A tryptophan, set in a helix, was the largest side chain on the surface considered here, a patch of helices and loops with both nonpolar and acidic residues. The target was a MerR family transcriptional regulator from an unclassified Pseudonocardia, possibly just one domain of it, and the binder was a nanobody.

Target sequence: MTDRPPTRANLASTSAAARSLGVHQSTLSRWASTGVVHPEARTVGGHMRWDLQKLRDELEAAGAVLPTSQD

Starting nanobody: QVQLVETGGGLVQAGGSLRLSCAASGNTSGIASMGWYRQAPGKQRELVAAIRSDGSTRYADSVQGRFTISRDNAKNAVYLQMNSLTPEDTAVYFCNAFEMLGGNPLNLEAYWGQGTQVTVSS

Predicted complex (target, then binder):
């Protein structure tokens, strides 16, 4: 573990992150835009990049029960 | 709307303890969880601790065993007891609450406090 986050090379795209959670990409994008979850970085083109463990931690803390990833 | 009022924060010596408090007011009937995030200079904002309405808790690995979140359900207030503090815990700490709109776990809305500075000196 380090104090500094990794570069975006180890991070998931929004589509991959949404698949990992079992939600539509549009749901994850809405959560980011409304402050429910926080992307780790953005590319030069503006695309979000995600630390999947951090993302899951944020959603579990919020009490989200995800439809496809819990079972 | 939900308003969050934070108290606590300040300067503390390494190895010391500090307690943060946060109370929610306004329309609190839909709050599913409350908790704390932090953001240090040059670092990303990260979850610290959360407590859900059923009493279950979640902690970041870096604070597990040192920090304790608790909740007064009648007052919709949460407390973060921070023990064994190190300079790496220095950050702005934000209270937050999540609301499940219409009781739908996919329809979350976030509320944030103004943040309080915690500084741990060596």
């Amino acid at each position: 573990m380090t104090d500094r986050p990794p570069t975006r090379a180890n991070l998931a795209s929004t589509s991959a992150a949404a698949r990992s959670l079992g939600v539509h990409q549009s749901t994850l994008s809405r959560w980011a835009s409304t402050g429910v979850v926080h992307p780790e970085a953005r590319t030069v083109g503006g695309h979000m990049r995600w630390d999947l463990q951090k993302l899951r931690d944020e959603l579990e803390a919020a009490g989200a029960v995800l439809p496809t990833s819990q079972d | 709307q939900v308003q969050l009022v934070e108290t606590g924060g300040g300067l503390v010596q390494a190895g010391g303890s500090l307690r943060l408090s946060c109370a929610a007011s306004g329309n609190t009937s839909g709050i599913a969880s409350m908790g704390w995030y932090r953001q240090a200079p040059g670092k990303q904002r990260e979850l610290v601790a959360a407590i859900r309405s059923d009493g279950s808790t979640r902690y970041a690995d870096s604070v597990q065993g040192r920090f304790t979140i608790s909740r007064d359900n009648a007052k919709n207030a949460v407390y973060l007891q921070m023990n064994s503090l190190t300079p790496e815990d220095t950050a702005v700490y934000f209270c937050n609450a999540f609301e499940m709109l219409g009781g739908n776990p996919l329809n979350l809305e976030a509320y944030w406090g103004q943040g309080t500075q915690v500084t741990v000196s060596s």

All structures and outcomes were computed, and none was tested by experiment. Residues are numbered sequentially along each chain, without an antibody numbering scheme. Every swap was made in the binder, on the running best, which at first was the starting nanobody.

## Round 1

A50L+F98L+A110V changed one residue in CDR2 and two in CDR3. The starting nanobody had no reliable placement on the target, so the old residues had no assignable partners. The swaps were predicted to weaken binding and were dropped. The variant also lacked a reliable placement, leaving no contacts to explain the result.

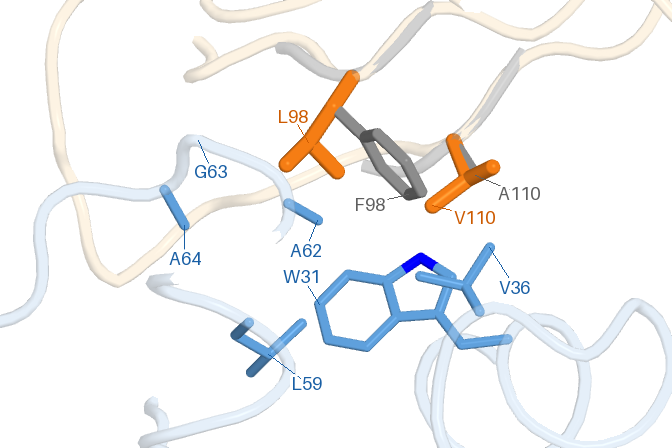
F98L and A110V near target Trp31, Val36 and Ala62, with the old binder laid onto the new pose; in close-ups, old side chains are gray, new ones orange and target residues blue. Throughout, dashed lines are the polar contacts of just the one model drawn; a bond that most other predictions lack is treated as absent in the text.

## Round 2

L106K+L108S made two CDR3 leucines polar, neither having a known partner yet. With these swaps, the modeled binder appeared to bind less tightly, and both leucines stayed. The complex remained uncertain, so lost hydrophobic surface was only a possible cause.

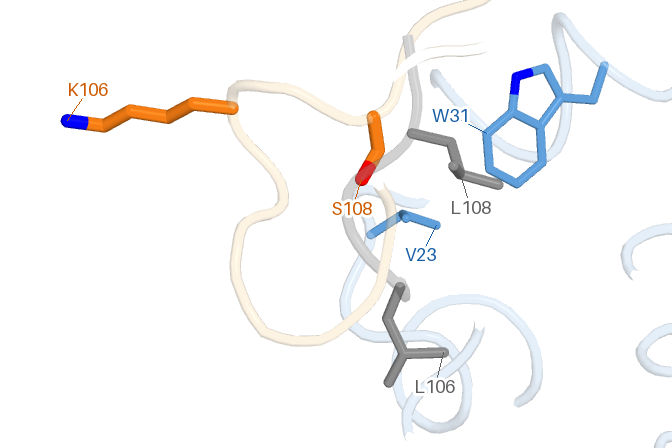
L106K and L108S near target Val23 and Trp31, with the old binder laid onto the new pose.

## Round 3

R52K+R58K+E109I replaced two CDR2 arginines and a CDR3 glutamate, all still without assignable contacts. The predicted effect on binding was favorable, and the variant became the running best.

A credible complex now emerged. Binder Lys58 lay against target Asp57 and Glu60 and formed salt bridges with them. Binder Lys52 grazed target Glu60, Ala61 and Gly63, while Ile109 found no lasting partner. Lysine may have fitted the acidic helix better than arginine, or shedding a negative charge may have helped; the swaps were not tested separately.

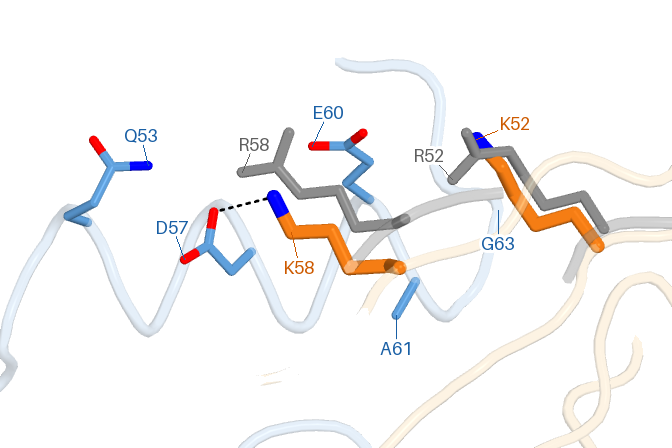
R52K and R58K beside target Asp57, Glu60, Ala61 and Gly63.

## Round 4

N107I+L108K altered CDR3, where Asn107 brushed target Arg30 and Leu108 rested on target Val36. The binder ended up binding far worse in the prediction, and the pair was discarded. No dependable complex remained. Putting a charge against a nonpolar valine was a plausible cost, though losing the asparagine may also have mattered.

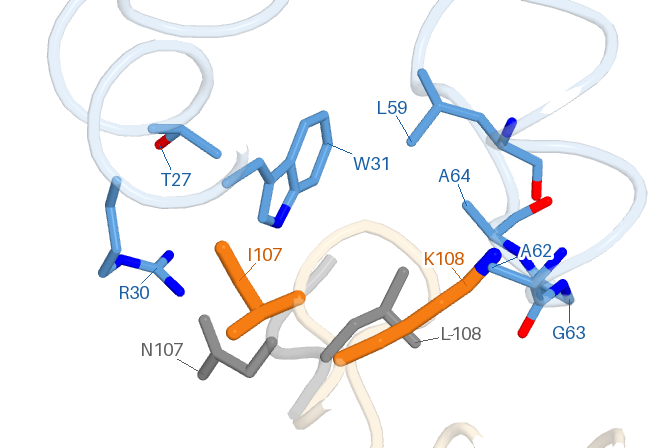
N107I and L108K near target Arg30, Trp31 and Ala62, with the variant laid onto the earlier pose.

## Round 5

S33M+N107Q lengthened two side chains. Ser33, in CDR1, hydrogen-bonded to the backbone of target Ala61 and sat against Ala62, while Asn107 lightly touched target Arg30. When the pair was modeled, the complex was greatly destabilized, and neither swap was kept. The binder lost its defined position, perhaps because methionine is bulky and has no hydroxyl to offer the target backbone.

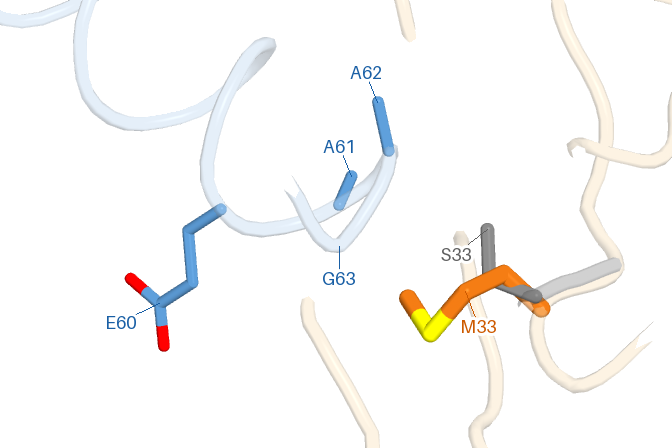
S33M beside target Glu60, Ala61, Ala62 and Gly63.

## Round 6

F98I changed a CDR3 phenylalanine that leaned on target Val36 and Ala62. Benchmarked against the running best, the variant ranked higher for predicted binding and replaced it.

Ile98 kept only the Ala62 contact, but the binder's framework gained hydrogen bonds, from Tyr37 to target Glu58 and from Gln44 to the backbone of target Glu40. The smaller, beta-branched side chain probably let the binder seat itself better, so that the benefit appeared away from the swap.

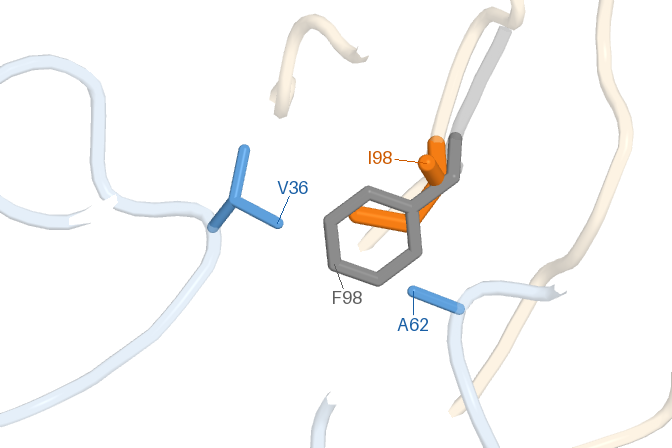
F98I beside target Val36 and Ala62.

## Round 7

G30N added a side chain at a CDR1 position that had no persistent contact with the target. It was predicted to have essentially no effect on binding and was not adopted. Binder Asn30 found no partner either, as might be expected outside the interface.

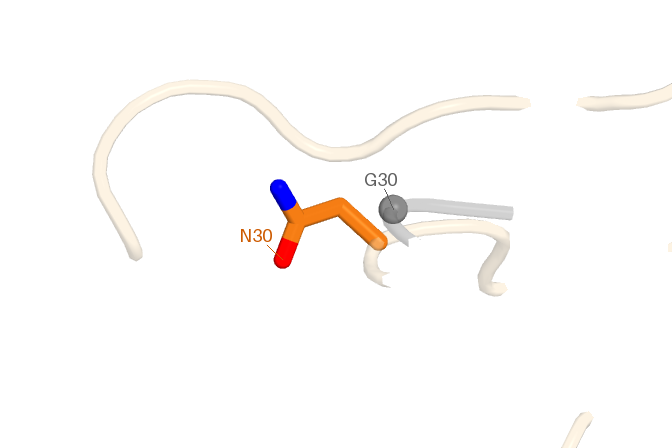
G30N, with no target residue close enough to be drawn.

## Round 8

I98L+N107I+L108F changed three CDR3 residues. Ile98 touched target Ala62, Asn107 now hydrogen-bonded to target Arg30, and Leu108 nestled against target Trp31, Val36 and Ala64. With these swaps, the modeled binder appeared to bind far less tightly, and the running best stood.

No trustworthy arrangement was found. Isoleucine could not preserve the asparagine's hydrogen bond, and phenylalanine may have crowded the leucine's niche, but the blame could not be divided.

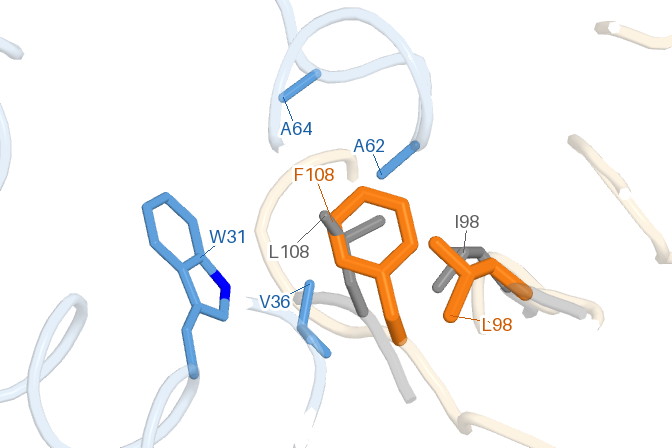
I98L and L108F near target Trp31, Val36, Ala62 and Ala64.

## Round 9

K58I+P105V replaced the CDR2 lysine paired with target Asp57 and Glu60, and a CDR3 proline lying on target Val65. The computed effect on binding was detrimental, so both original residues stayed.

Binder Ile58 touched target Glu60 and Ala61 but could form no salt bridge. Binder Val105 met target Ala64, which Leu108 no longer reached. The lost charge pairing was a likely cause, although removing proline may also have loosened the loop.

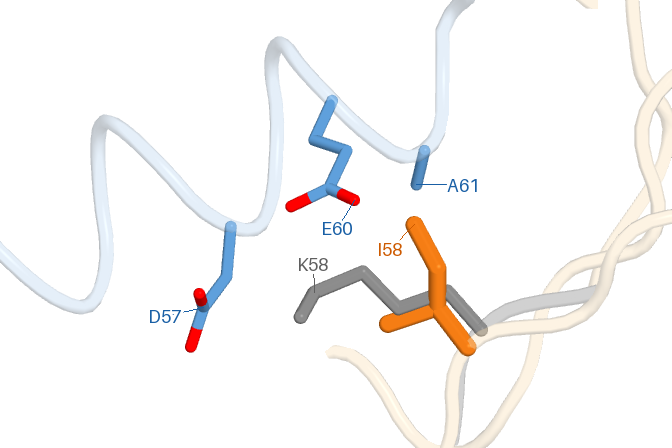
K58I beside target Asp57, Glu60 and Ala61.

## Round 10

K52H+L108M+A110T involved both CDR2 and CDR3. Lys52 skimmed target Glu60, Ala61 and Gly63; Leu108 sat against target Trp31, Val36 and Ala64; and Ala110 lay on target Gly35 and Val36. The binder ended up with far worse predicted binding, and the set was rejected.

Its placement became uncertain. Methionine is as nonpolar as leucine, so any fault there was probably one of shape, while threonine may have been too large for the alanine's place.

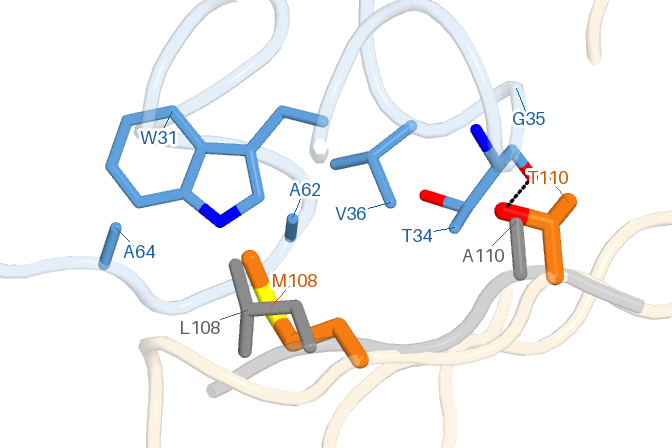
L108M and A110T near target Trp31, Gly35, Val36 and Ala64.

## Round 11

A50K+L106G+L108I replaced three nonpolar contact residues. Ala50, in CDR2, rested on target Ala61. Leu106 lay against target Trp31 and Leu66, its backbone hydrogen-bonded to Trp31, and Leu108 touched target Trp31, Val36 and Ala64. When the swaps were modeled, the complex was severely destabilized, and none was carried forward.

The binder had no convincing position. Glycine removed a side chain that had covered the tryptophan, and lysine brought length and charge to a close alanine contact; either could have sufficed.

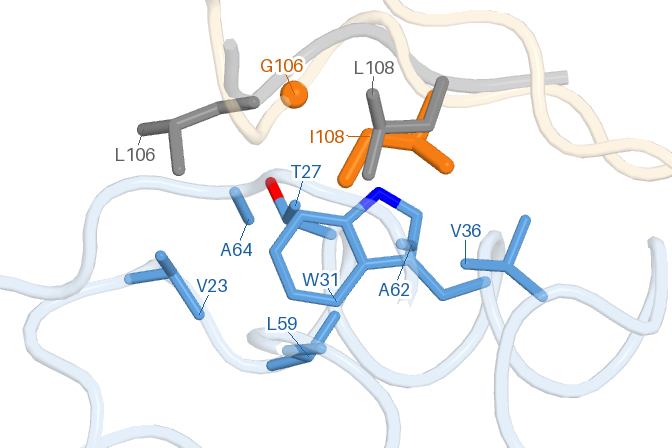
L106G and L108I near target Val23, Trp31, Val36 and Ala64.

## Round 12

A32L+M100R changed two peripheral residues: Ala32 in CDR1 just reached target Ala62, and Met100 in CDR3 just reached target Gly63. Set against the running best, the variant ranked higher for predicted binding and took its place.

Leu32 brushed target Ala62 and Gly63, and Arg100 made no lasting contact. Nearby, binder Ser33 added a hydrogen bond to the backbone of target Ala62 and binder Ile98 gained contact with target Val36, while Pro105 left target Val65. The gain seemed to come from neighbors settling more closely, with neither swap separately responsible as far as could be told.

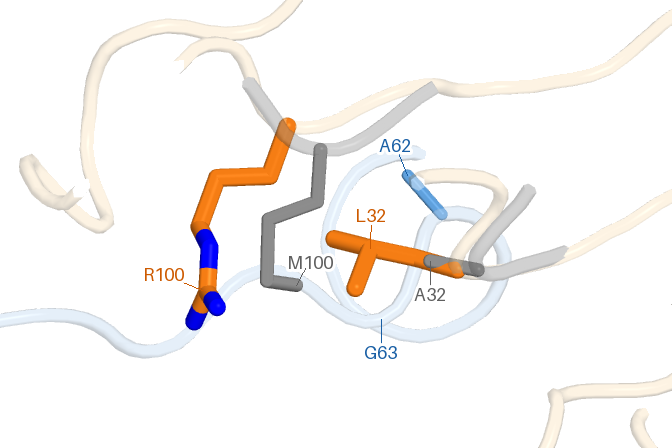
A32L and M100R near target Ala62 and Gly63.

## Round 13

S33T added a methyl group to the serine that touched target Ala62 and hydrogen-bonded to the backbone of both Ala61 and Ala62. It was predicted to weaken binding greatly and was set aside.

Thr33 still touched Ala62 but kept only the hydrogen bond to Ala61. Binder Lys52 lost its packing against target Gly63, and binder Ile98 lost target Val36. A hydroxyl alone was evidently not enough: the branch probably prevented a close approach to the end of the target helix.

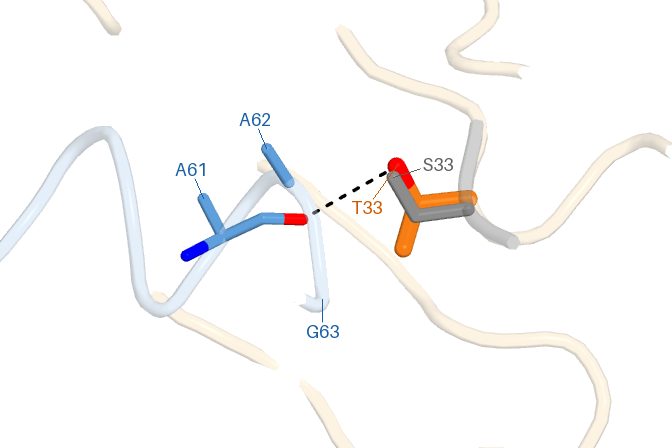
S33T beside target Ala61, Ala62 and Gly63.

## Round 14

K52R+L108I+A110F replaced Lys52, which lay on target Gly63; Leu108, on target Trp31, Val36 and Ala64; and Ala110, on target Gly35 and Val36. With these swaps, the modeled binder appeared to bind much less tightly, and they were dropped.

The binder shifted. Its Arg52 stayed on Gly63 and hydrogen-bonded to the backbone of target Glu60, Phe110 reached Trp31 and Val36, and Ile108 retained only Trp31. Binder Gln44 and Arg45 engaged target His38 as Tyr37 left it. Binder Ser33 slid toward Gly63, losing its hydrogen bond to Ala61 and its packing on Ala62. The bulky phenylalanine may have levered the binder aside, with the new contacts failing to repay those lost.

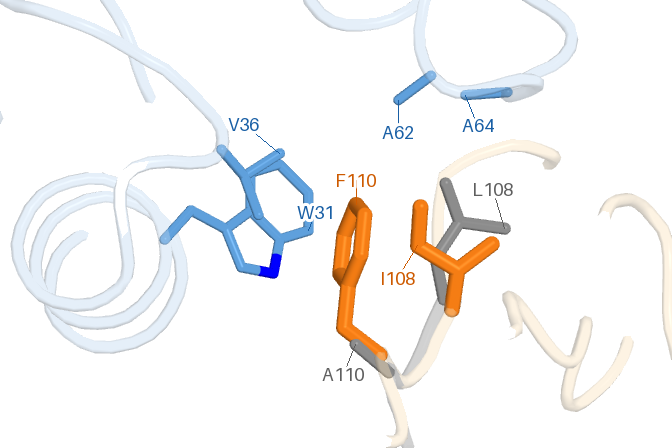
L108I and A110F near target Trp31, Val36 and Ala64, with the old binder laid onto the new pose.

## Round 15

T28L+E99Q+I109T changed Thr28 in CDR1 and Glu99 in CDR3, neither in steady contact, and Ile109, which grazed target Thr34 and Val36. The predicted effect on binding was favorable, and all three swaps entered the running best.

Leu28 and Gln99 remained without partners, and Thr109 made the same light contacts, so the contacts did not explain the gain. Removing a negative charge when facing an acidic site was one possibility.

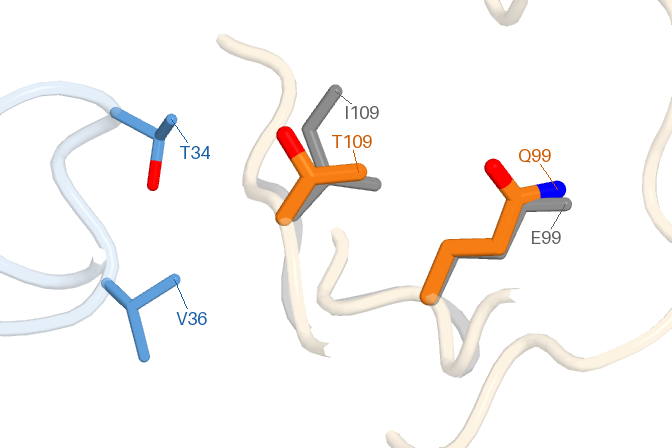
E99Q and I109T with target Thr34 and Val36.

## Round 16

K52G+I98F+L106Y replaced Lys52, on target Gly63; Ile98, on target Val36 and Ala62; and Leu106, which touched target Val23, Trp31 and Pro67 and hydrogen-bonded to Trp31 through its backbone. The binder ended up binding far worse in the model, and the running best was unchanged.

No reliable complex survived. Restoring phenylalanine undid an earlier gain, but tyrosine may also have overfilled the space beside the tryptophan, and glycine gave up the lysine's contact and charge.

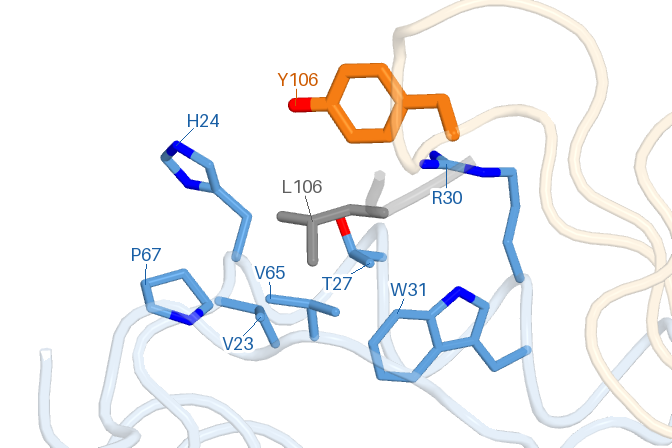
L106Y near target Val23, Trp31 and Pro67, with the variant laid onto the earlier pose.

## Round 17

S33V put a branched, nonpolar residue in place of the serine bonded to the backbone of target Ala61 and Ala62. When it was modeled, the complex was strongly destabilized, and serine was retained.

Val33 touched Ala62 but made no hydrogen bonds. The binder's framework suffered too: Tyr37 lost its packing on target Glu58, Gln44 its hydrogen bond to target Glu40, and Leu47 its contact with target Ala61. Together with the threonine and methionine variants, this suggested that the position needed both small size and a hydroxyl.

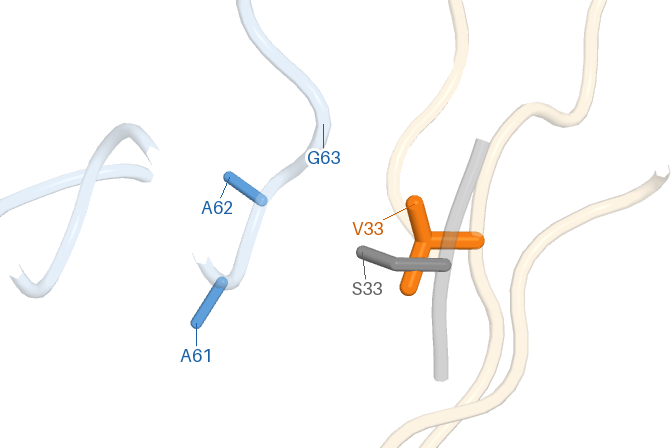
S33V beside target Ala61, Ala62 and Gly63.

## The resulting design

The overall best was the design from round 15, which differed from the start by T28L+A32L+R52K+R58K+F98I+E99Q+M100R+E109T. Its predicted binding was far better than that of the starting nanobody, and its interface was modeled with confidence.

Final nanobody: QVQLVETGGGLVQAGGSLRLSCAASGNLSGILSMGWYRQAPGKQRELVAAIKSDGSTKYADSVQGRFTISRDNAKNAVYLQMNSLTPEDTAVYFCNAIQRLGGNPLNLTAYWGQGTQVTVSS

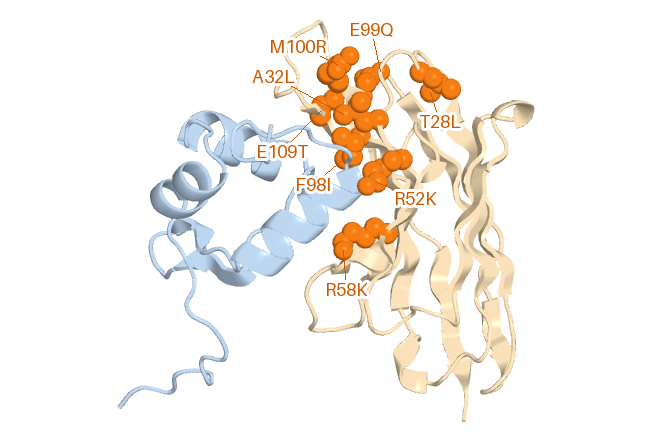
The whole final complex, with the target pale blue, the binder pale orange and side chains that differ from the start as orange spheres.

## What the target wants

The predictions favored a serine at binder position 33, hydrogen-bonded to the backbone of target Ala61 and Ala62, and an isoleucine at 98 against target Val36 and Ala62. Around target Trp31 and Val36, they favored leucines at binder positions 106 and 108 and a small alanine at 110. Every variant that altered those three fared worse, though always with several swaps at once.

In CDR2, the models favored Lys58 paired with target Asp57 and Glu60, Lys52 against target Gly63, and Ala50 against target Ala61. The binder's framework completed the interface, with Tyr37 on target His38 and Glu58, Gln44 on Glu40, Leu47 on Ala61, and Trp112 on His38.

The predictions argued against branching or bulk at binder position 33 and, less directly, against aromatic or charged replacements in the nonpolar CDR3 contacts and against giving up the salt bridges. Once the binder had a defined position, the predicted gains came from trimming residue 98 and adjusting the periphery while leaving these anchors intact.